# Side-chain choices in a minibinder for a RelE/ParE family toxin

The target was a RelE/ParE family toxin from a type II toxin-antitoxin system.

Target sequence: MKVIEWLGSSRADVRAFPEYARIEAGWQLELVQRGDDPDDWKPMQIVGAGVREIRVREASGAFRVIYLATLEDRVLVLHAFQKKTQATSKKDLDLAAQRLKRWKAER

Starting minibinder: SRRERLERARRALREVAREHPQFELGPSRATKNSLMVVLRHRASGATGGLRVDLPALESGQFYSLVMPPEEHPEERRRFARALLERLRR

Computed backbone of the complex, before any changes:
């Protein structure tokens, strides 16, 4: 099972989701760690090749976890947030891309 | 079969929950390979996920505590170990 590498504040951000969204995000990330796809996701190529967004809906809103799973030994969690508009905001996309770029430079 | 493993897991969860009354089983959901259950600590309301891996029931490596709250970690581990023992036969 792959390990999770949490970039920036992403772990704290998932833990701050409302209770059912936190649990659901955790379940979906565990599927990814085992080499499976999450139940509801979409590609996020604008952030980087192989980047995906897990989609979690909960009574108080829509939540997202942006991750990279093409590595053999780990899942990178780039960013987690509550979606405020129908489209993922530029701020959230830029943060995920910045974290991925920084991670690649620091290897 | 998957149906039989699911029934075993659900029955074991109910039995363990009766023996650990500090916890309440919340909503559950079966996926292709898992039974996913909300596990609520009654006194505090602290709530976490528990995943049961249906294909792996006989192997003894079939559960995970999913994004658990920081509260009551030993009680949650005790619940999970009791579940493990019930399902090993």
């Amino acid at each position: 099972m792959k390990v999770i590498e949490w970039l920036g504040s992403s772990r704290a951000d998932v833990r701050a989701f409302p209770e059912y969204a936190r649990i659901e995000a955790g379940w979906q990330l565990e599927l990814v760690q085992r080499g499976d796809d999450p139940d509801d996701w979409k590609p996020m190529q604008i952030v980087g090749a192989g980047v995906r967004e897990i989609r979690v809906r909960e009574a108080s809103g829509a939540f997202r976890v942006i991750y990279l799973a093409t590595l053999e030994d780990r899942v990178l969690v780039l960013h987690a947030f509550q979606k405020k508009t129908q489209a993922t905001s530029k701020k959230d996309l830029d943060l995920a891309a910045q974290r991925l770029k920084r991670w690649k430079a620091e290897r | 079969s998957r149906r039989e493993r699911l029934e075993r897991a659900r029955r074991a969860l109910r039995e363990v929950a009766r023996e650990h009354p500090q916890f309440e089983l919340g909503p559950s959901r079966a996926t292709k390979n898992s039974l996913m259950v909300v596990l609520r600590h009654r006194a505090s309301g602290a709530t976490g996920g528990l995943r049961v891996d249906l294909p792996a029931l006989e192997s003894g490596q079939f559960y995970s505590l999913v994004m658990p709250p920081e509260e009551h970690p030993e009680e949650r581990r005790r619940f999970a170990r009791a579940l493990l023992e019930r399902l090993r036969r």

All structures and outcomes described here were predicted by computation, and none was measured in an experiment.

## The hydrophobic centre and its charged neighbours

The first design carried Val66→Phe in the binder's fourth strand, where valine had rested against target Gly26 and Trp27. Predicted binding was weaker, and the starting sequence remained the current lead. The variant could not be placed reliably on the target. A glycine lets a partner approach a helix closely, so the space that suited valine was probably too shallow for a ring.

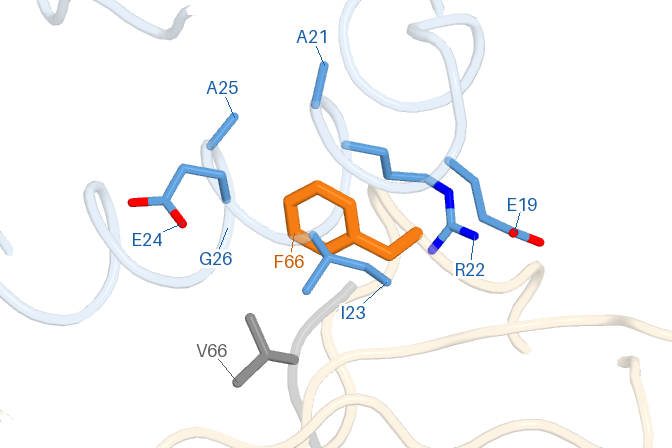
Val66→Phe overlaid on the earlier pose near target Arg22, Ile23 and Gly26, with the old side chain gray, the new one orange and target residues blue. These views use one predicted model apiece and draw its polar contacts as dashes; some don't hold up in repeat predictions, and the text doesn't count them.

The next design combined Arg29→Glu, Arg40→Glu and Pro68→Asp. Binder Arg29 had formed salt bridges with target Glu24 and Asp39, Arg40 had grazed target Tyr20, and Pro68 had made a backbone hydrogen bond with target Arg15. The mutations weakened predicted binding and were dropped. No dependable complex emerged. Repulsion between the new Glu29 and the two target acids was a plausible cause, although the other mutations may have contributed.

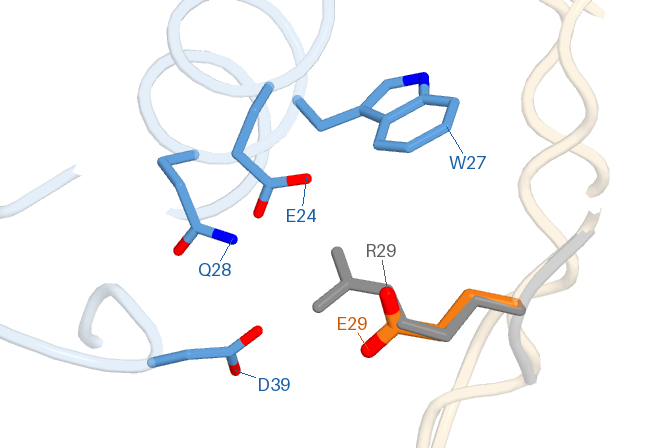
Arg29→Glu overlaid on the earlier pose, beside target Glu24, Trp27, Gln28 and Asp39.

Arg51→Phe altered the third strand, where arginine had paired with target Glu30 while lying against the like-charged target Arg34. Predicted binding became much stronger, and this design became the current lead. The phenylalanine nestled among target Trp27, Glu30, Leu31 and Arg34. Covering this largely nonpolar patch and relieving the repulsion apparently outweighed the lost salt bridge. Even charged residues offer methylene groups on which a ring can rest.

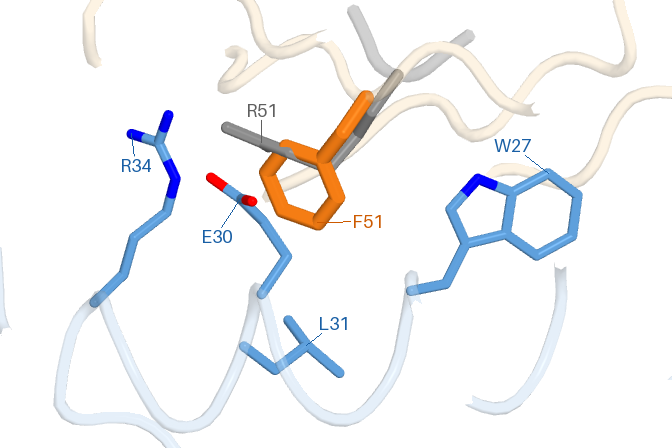
Arg51→Phe among target Trp27, Glu30, Leu31 and Arg34.

Phe51→Trp then enlarged that ring, while Tyr63→Arg replaced a binder residue in marginal contact with target Arg34. The result was much weaker predicted binding, so neither was kept. The model found no convincing arrangement of the two chains. Tryptophan may have overfilled the patch, or the new arginine may have restored repulsion near target Arg34.

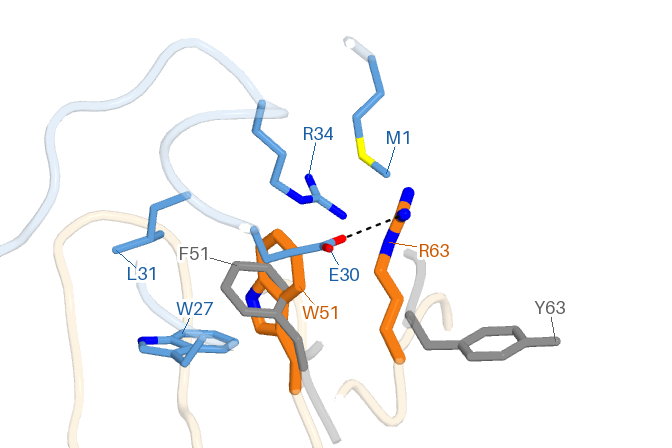
Phe51→Trp and Tyr63→Arg near target Trp27, Glu30, Leu31 and Arg34.

## The loop after the fourth strand

Another design joined Phe51→Met and Asp53→Glu to the loop mutation Met67→Asp. Binder Phe51 had covered the patch around target Leu31, and Asp53 had paired with target Arg34. Met67 had lain against target Val14, Arg15 and Arg22, with a backbone hydrogen bond to the last. Predicted binding fell sharply, and the current lead stood. Without a reliable complex, the cause stayed uncertain, but removing an aromatic ring and putting a charge in place of Met67 could have damaged two nonpolar contacts at once.

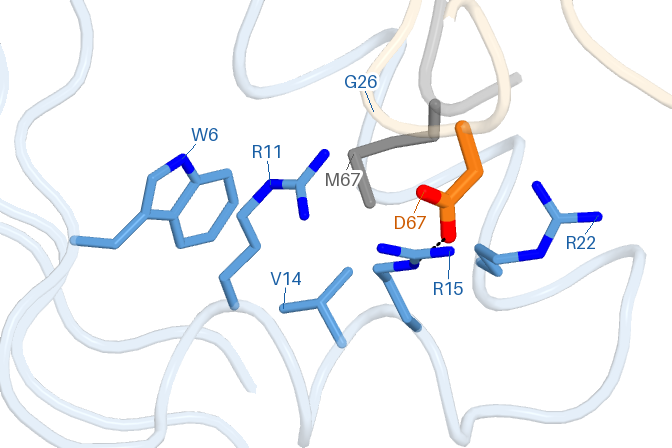
Met67→Asp near target Trp6, Val14, Arg15 and Arg22.

Met36→Ile, Met67→Asn and Pro69→Gln came together. Binder Met36 had contacted target Trp27 and Leu31, Met67 had occupied the site by target Val14, and Pro69 had skimmed target Arg15 and Arg22. This design was predicted to bind much more weakly and was set aside. Ile36 retained only target Trp27, Asn67 scarcely reached target Arg22, and Gln69 had no lasting partner. The binder shifted, bringing Val38 against target Ile23, while Phe51 lost target Glu30 and Leu31 and Thr47 lost its backbone bond with target Arg22. The two long methionines may have helped hold the sheet in position.

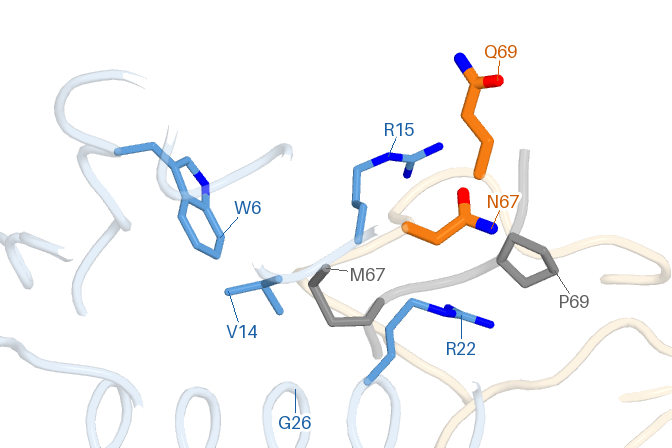
Met67→Asn and Pro69→Gln near target Val14, Arg15 and Arg22.

Val37→Asn and Glu70→Arg changed binder residues that had only brushed target Trp27 and Arg15, respectively. Much weaker predicted binding followed, and both were discarded. No trustworthy placement was found, and the faint original contacts did not explain so large a loss. Asparagine may have destabilised the second strand, since it favors strands less than valine does, or Arg70 may have repelled target Arg15.

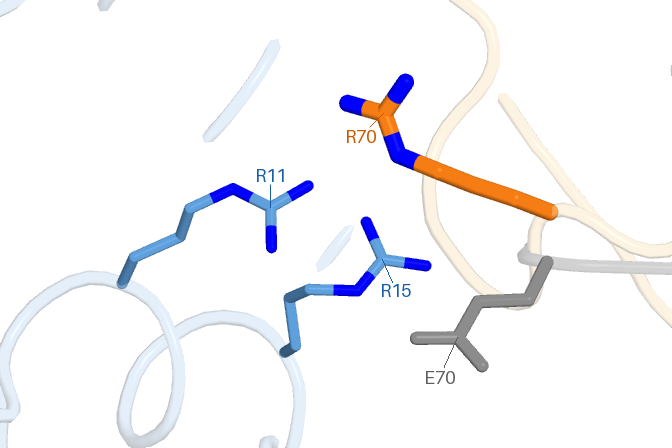
Glu70→Arg overlaid on the earlier pose, near target Arg11 and Arg15.

## The third strand and surrounding loops

Thr47→Ala was paired with Glu70→Lys. Binder Thr47 had touched target Glu19 and Ile23, hydrogen-bonding to Glu19 and making a backbone bond with target Arg22, while Glu70 had sat at the fringe of target Arg15. Predicted binding was stronger, and both mutations passed into the current lead. Ala47 stayed against target Glu19 and made backbone bonds with both it and Arg22, whereas Lys70 remained peripheral. Binder Arg40 also gained a salt bridge to target Glu19 and a hydrogen bond to target Tyr20. The smaller alanine may have let this edge settle closer, although neither mutation was tested alone.

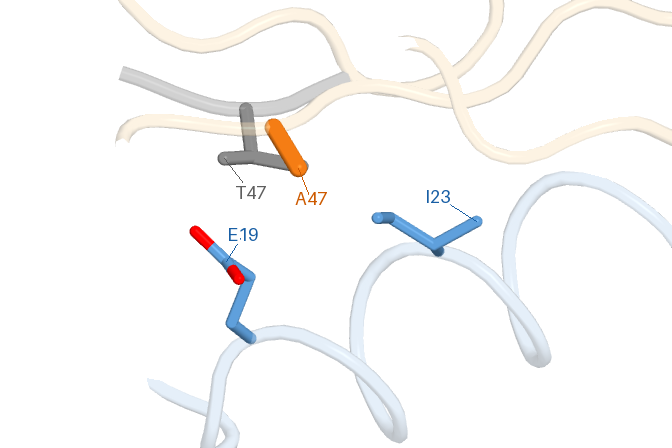
Thr47→Ala beside target Glu19 and Ile23.

Ala47→Lys and Leu50→Phe replaced the alanine beside target Glu19 and a leucine that had made a backbone hydrogen bond with target Trp27. The pair weakened predicted binding greatly and was not retained. The bound arrangement was uncertain. Although lysine could in principle pair with target Glu19, extra bulk at either position may have prevented the close approach that backbone bonds require.

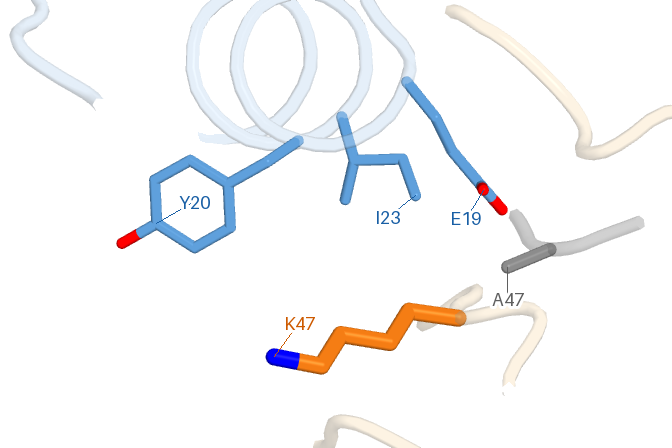
Ala47→Lys beside target Glu19, Tyr20 and Ile23.

Gln61→Lys changed a binder loop residue in glancing contact with target Arg34. Predicted binding was essentially unchanged, and the current lead kept its glutamine. Lysine made the same faint contact, suggesting that this side chain was exposed enough for its charge to matter little.

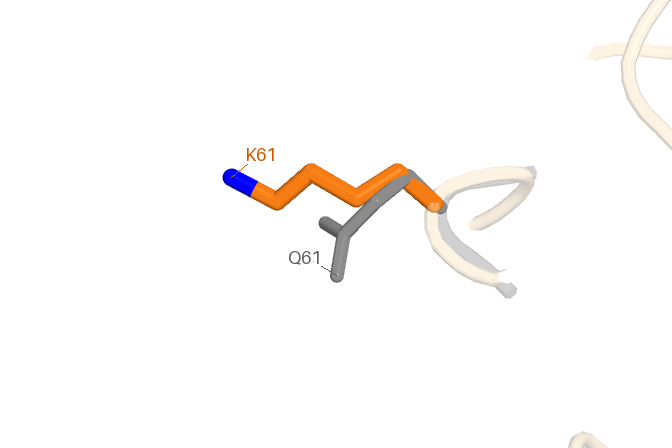
Gln61→Lys, with no target residue close enough to be drawn.

Ala47→Pro was tried with Met67→Asp. Binder Ala47 had made backbone bonds with target Glu19 and Arg22, and Met67 in the current lead had rested on target Trp6, Val14 and Arg22. Binding was predicted to be far weaker, leaving the current lead in place.

Pro47 touched target Glu19, Tyr20 and Ile23 but made neither backbone bond. Asp67 formed a salt bridge with target Arg22 and touched Ile23, giving up Trp6 and Val14. Binder Val66 and Pro68 gained contact with target Trp6 and Arg15, respectively, but Arg40 lost its bridge to target Glu19, and Ser64 lost its hydrogen bonds to target Glu30 and Arg34. Proline has no amide hydrogen to donate, and aspartate covers nonpolar surface poorly, so either could have cost more than the new contacts returned.

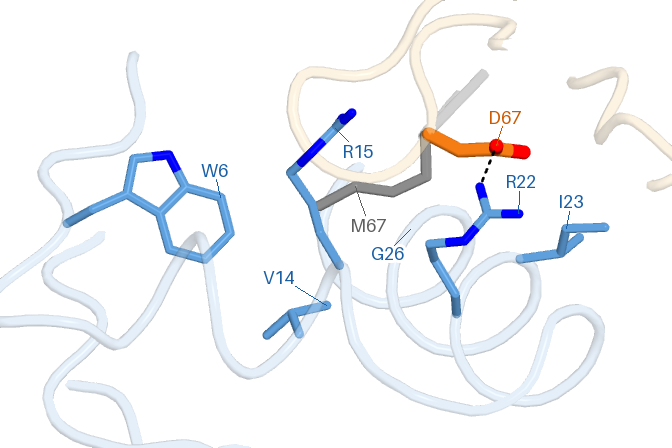
Met67→Asp near target Trp6, Val14, Arg22 and Ile23.

Ala47→Ile and Leu50→Glu revisited the binder positions that had made backbone bonds with target Glu19, Arg22 and Trp27. Predicted binding dropped steeply, and neither mutation was adopted. The model gave no dependable complex. Isoleucine may have crowded the target helix, consistent with a preference for a small residue at 47, but replacing leucine with a charge could also have disturbed the binder's fold.

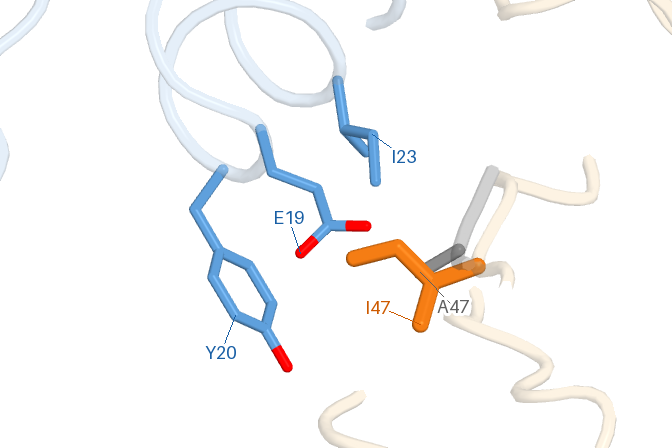
Ala47→Ile beside target Glu19, Tyr20 and Ile23.

Pro55→Asp and Pro69→Glu placed acids in two binder loops. Pro55 had lacked a consistent partner, and Pro69 had lightly touched target Arg15 and Arg22. Predicted binding was weaker, so the prolines stayed. Asp55 found no partner either, while Glu69 lay against target Arg22 and formed a salt bridge with it. Binder Lys32 and Val38 gained contact with target Asp36 and Ile23, respectively, but the backbone bonds from Ala47 to target Glu19 and from Leu50 to target Trp27 disappeared. Looser loops may have unsettled the third strand.

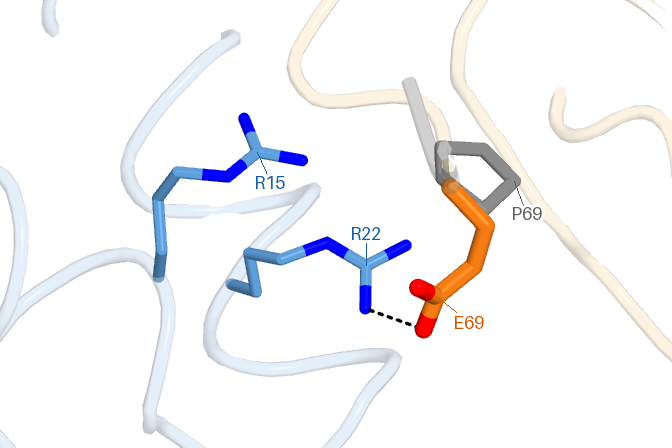
Pro69→Glu near target Arg15 and Arg22.

## The first two strands and the acidic edge

Arg29→Tyr replaced the binder arginine that had bridged target Glu24 and Asp39. This single mutation made predicted binding much weaker and was rejected. Tyrosine formed no persistent contact, and binder Met67 no longer rested against target Arg22. As the earlier glutamate variant had suggested, this position appeared to need a long, positive side chain.

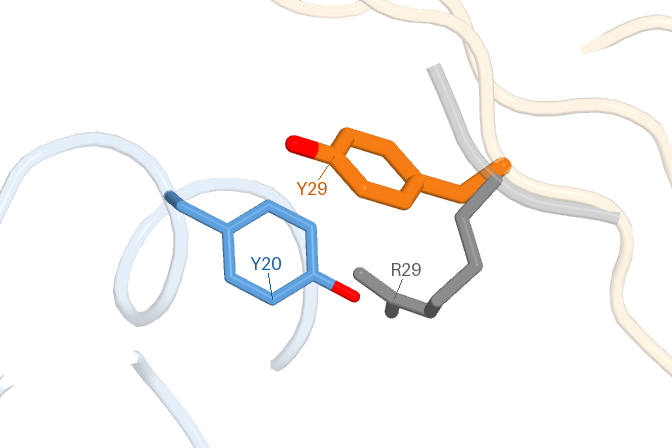
Arg29→Tyr, with the old binder overlaid on the new pose and target Tyr20 drawn.

Met36→Ser shortened a second-strand side chain that had reached target Trp27 and Leu31. A large loss in predicted binding resulted, and the current lead was retained. The variant had no well-defined position on the target. Serine was probably too short to cover the tryptophan ring.

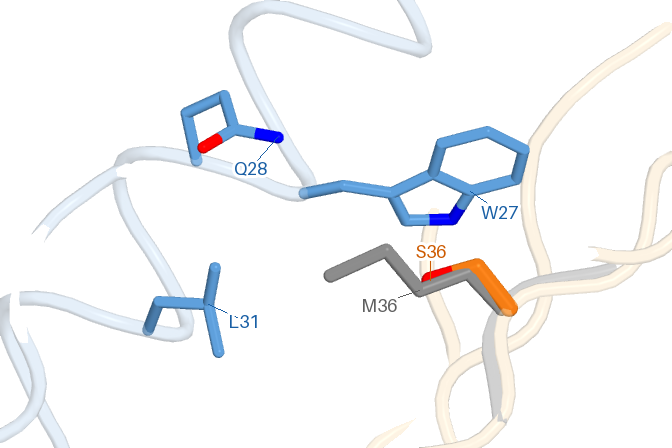
Met36→Ser overlaid on the earlier pose, near target Trp27, Gln28 and Leu31.

Met36→Arg was combined with Phe62→Ala and the reversion Lys70→Glu. Binder Met36 had contacted target Trp27 and Leu31, Phe62 had had no regular partner, and Lys70 had grazed target Arg15. Predicted binding grew stronger, and all three mutations were kept. Arg36 lay against target Trp27 and added a salt bridge to target Asp39, while Ala62 and Glu70 only brushed target Arg34 and Arg15, respectively. Binder Gln61 gained a backbone bond with target Arg34, Val66 reached target Glu30, and Met67 reached target Gly26. Arginine plausibly preserved methionine's reach while adding a complementary charge, although its contribution was not isolated.

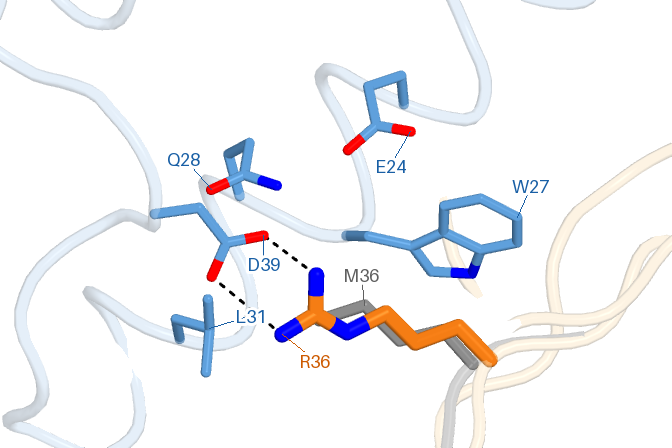
Met36→Arg near target Glu24, Trp27, Leu31 and Asp39.

## The interface as a whole

This last design was the best of the series, with much stronger predicted binding than the start and a confidently modelled interface. It differed from the start by Met36→Arg, Thr47→Ala, Arg51→Phe and Phe62→Ala.

Final sequence: SRRERLERARRALREVAREHPQFELGPSRATKNSLRVVLRHRASGAAGGLFVDLPALESGQAYSLVMPPEEHPEERRRFARALLERLRR

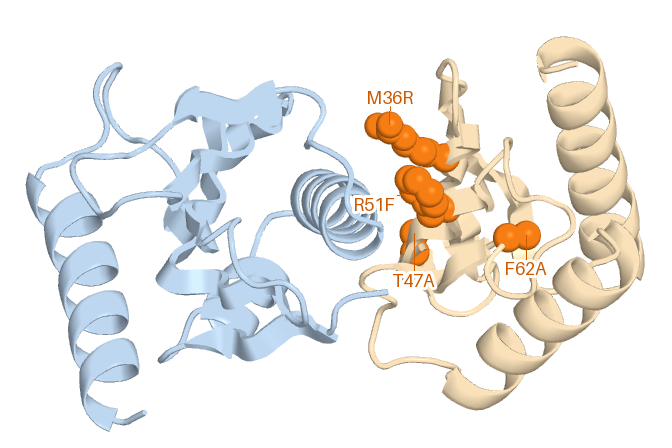
The final complex, with the target pale blue, the binder pale orange and side chains that differ from the start shown as orange spheres.

The predictions favored a binder sheet with a closely fitted nonpolar centre over the target helix bearing Trp27. The clearest preferences were phenylalanine at binder position 51, compact valine at 66 opposite target Gly26, and arginine at 29 facing target Glu24 and Asp39. Position 36 called for a long side chain, methionine or arginine, able to lie along target Trp27. Combined mutations pointed less firmly to a small residue at 47 and methionine at 67. Around these, the best design paired binder Arg40 with target Glu19 and binder Asp53 with target Arg34, supported by hydrogen bonds from Ser64 and backbone bonds at binder positions 47, 50, 61, 67 and 68.

The predictions disfavored a bulky ring at binder position 66, a positive charge at 51, a short polar residue at 36 and loss of the charge at 29. Designs with larger residues at 47 or short polar ones at 67 also fared poorly, and a new salt bridge did not compensate when the third strand's backbone bonds were lost.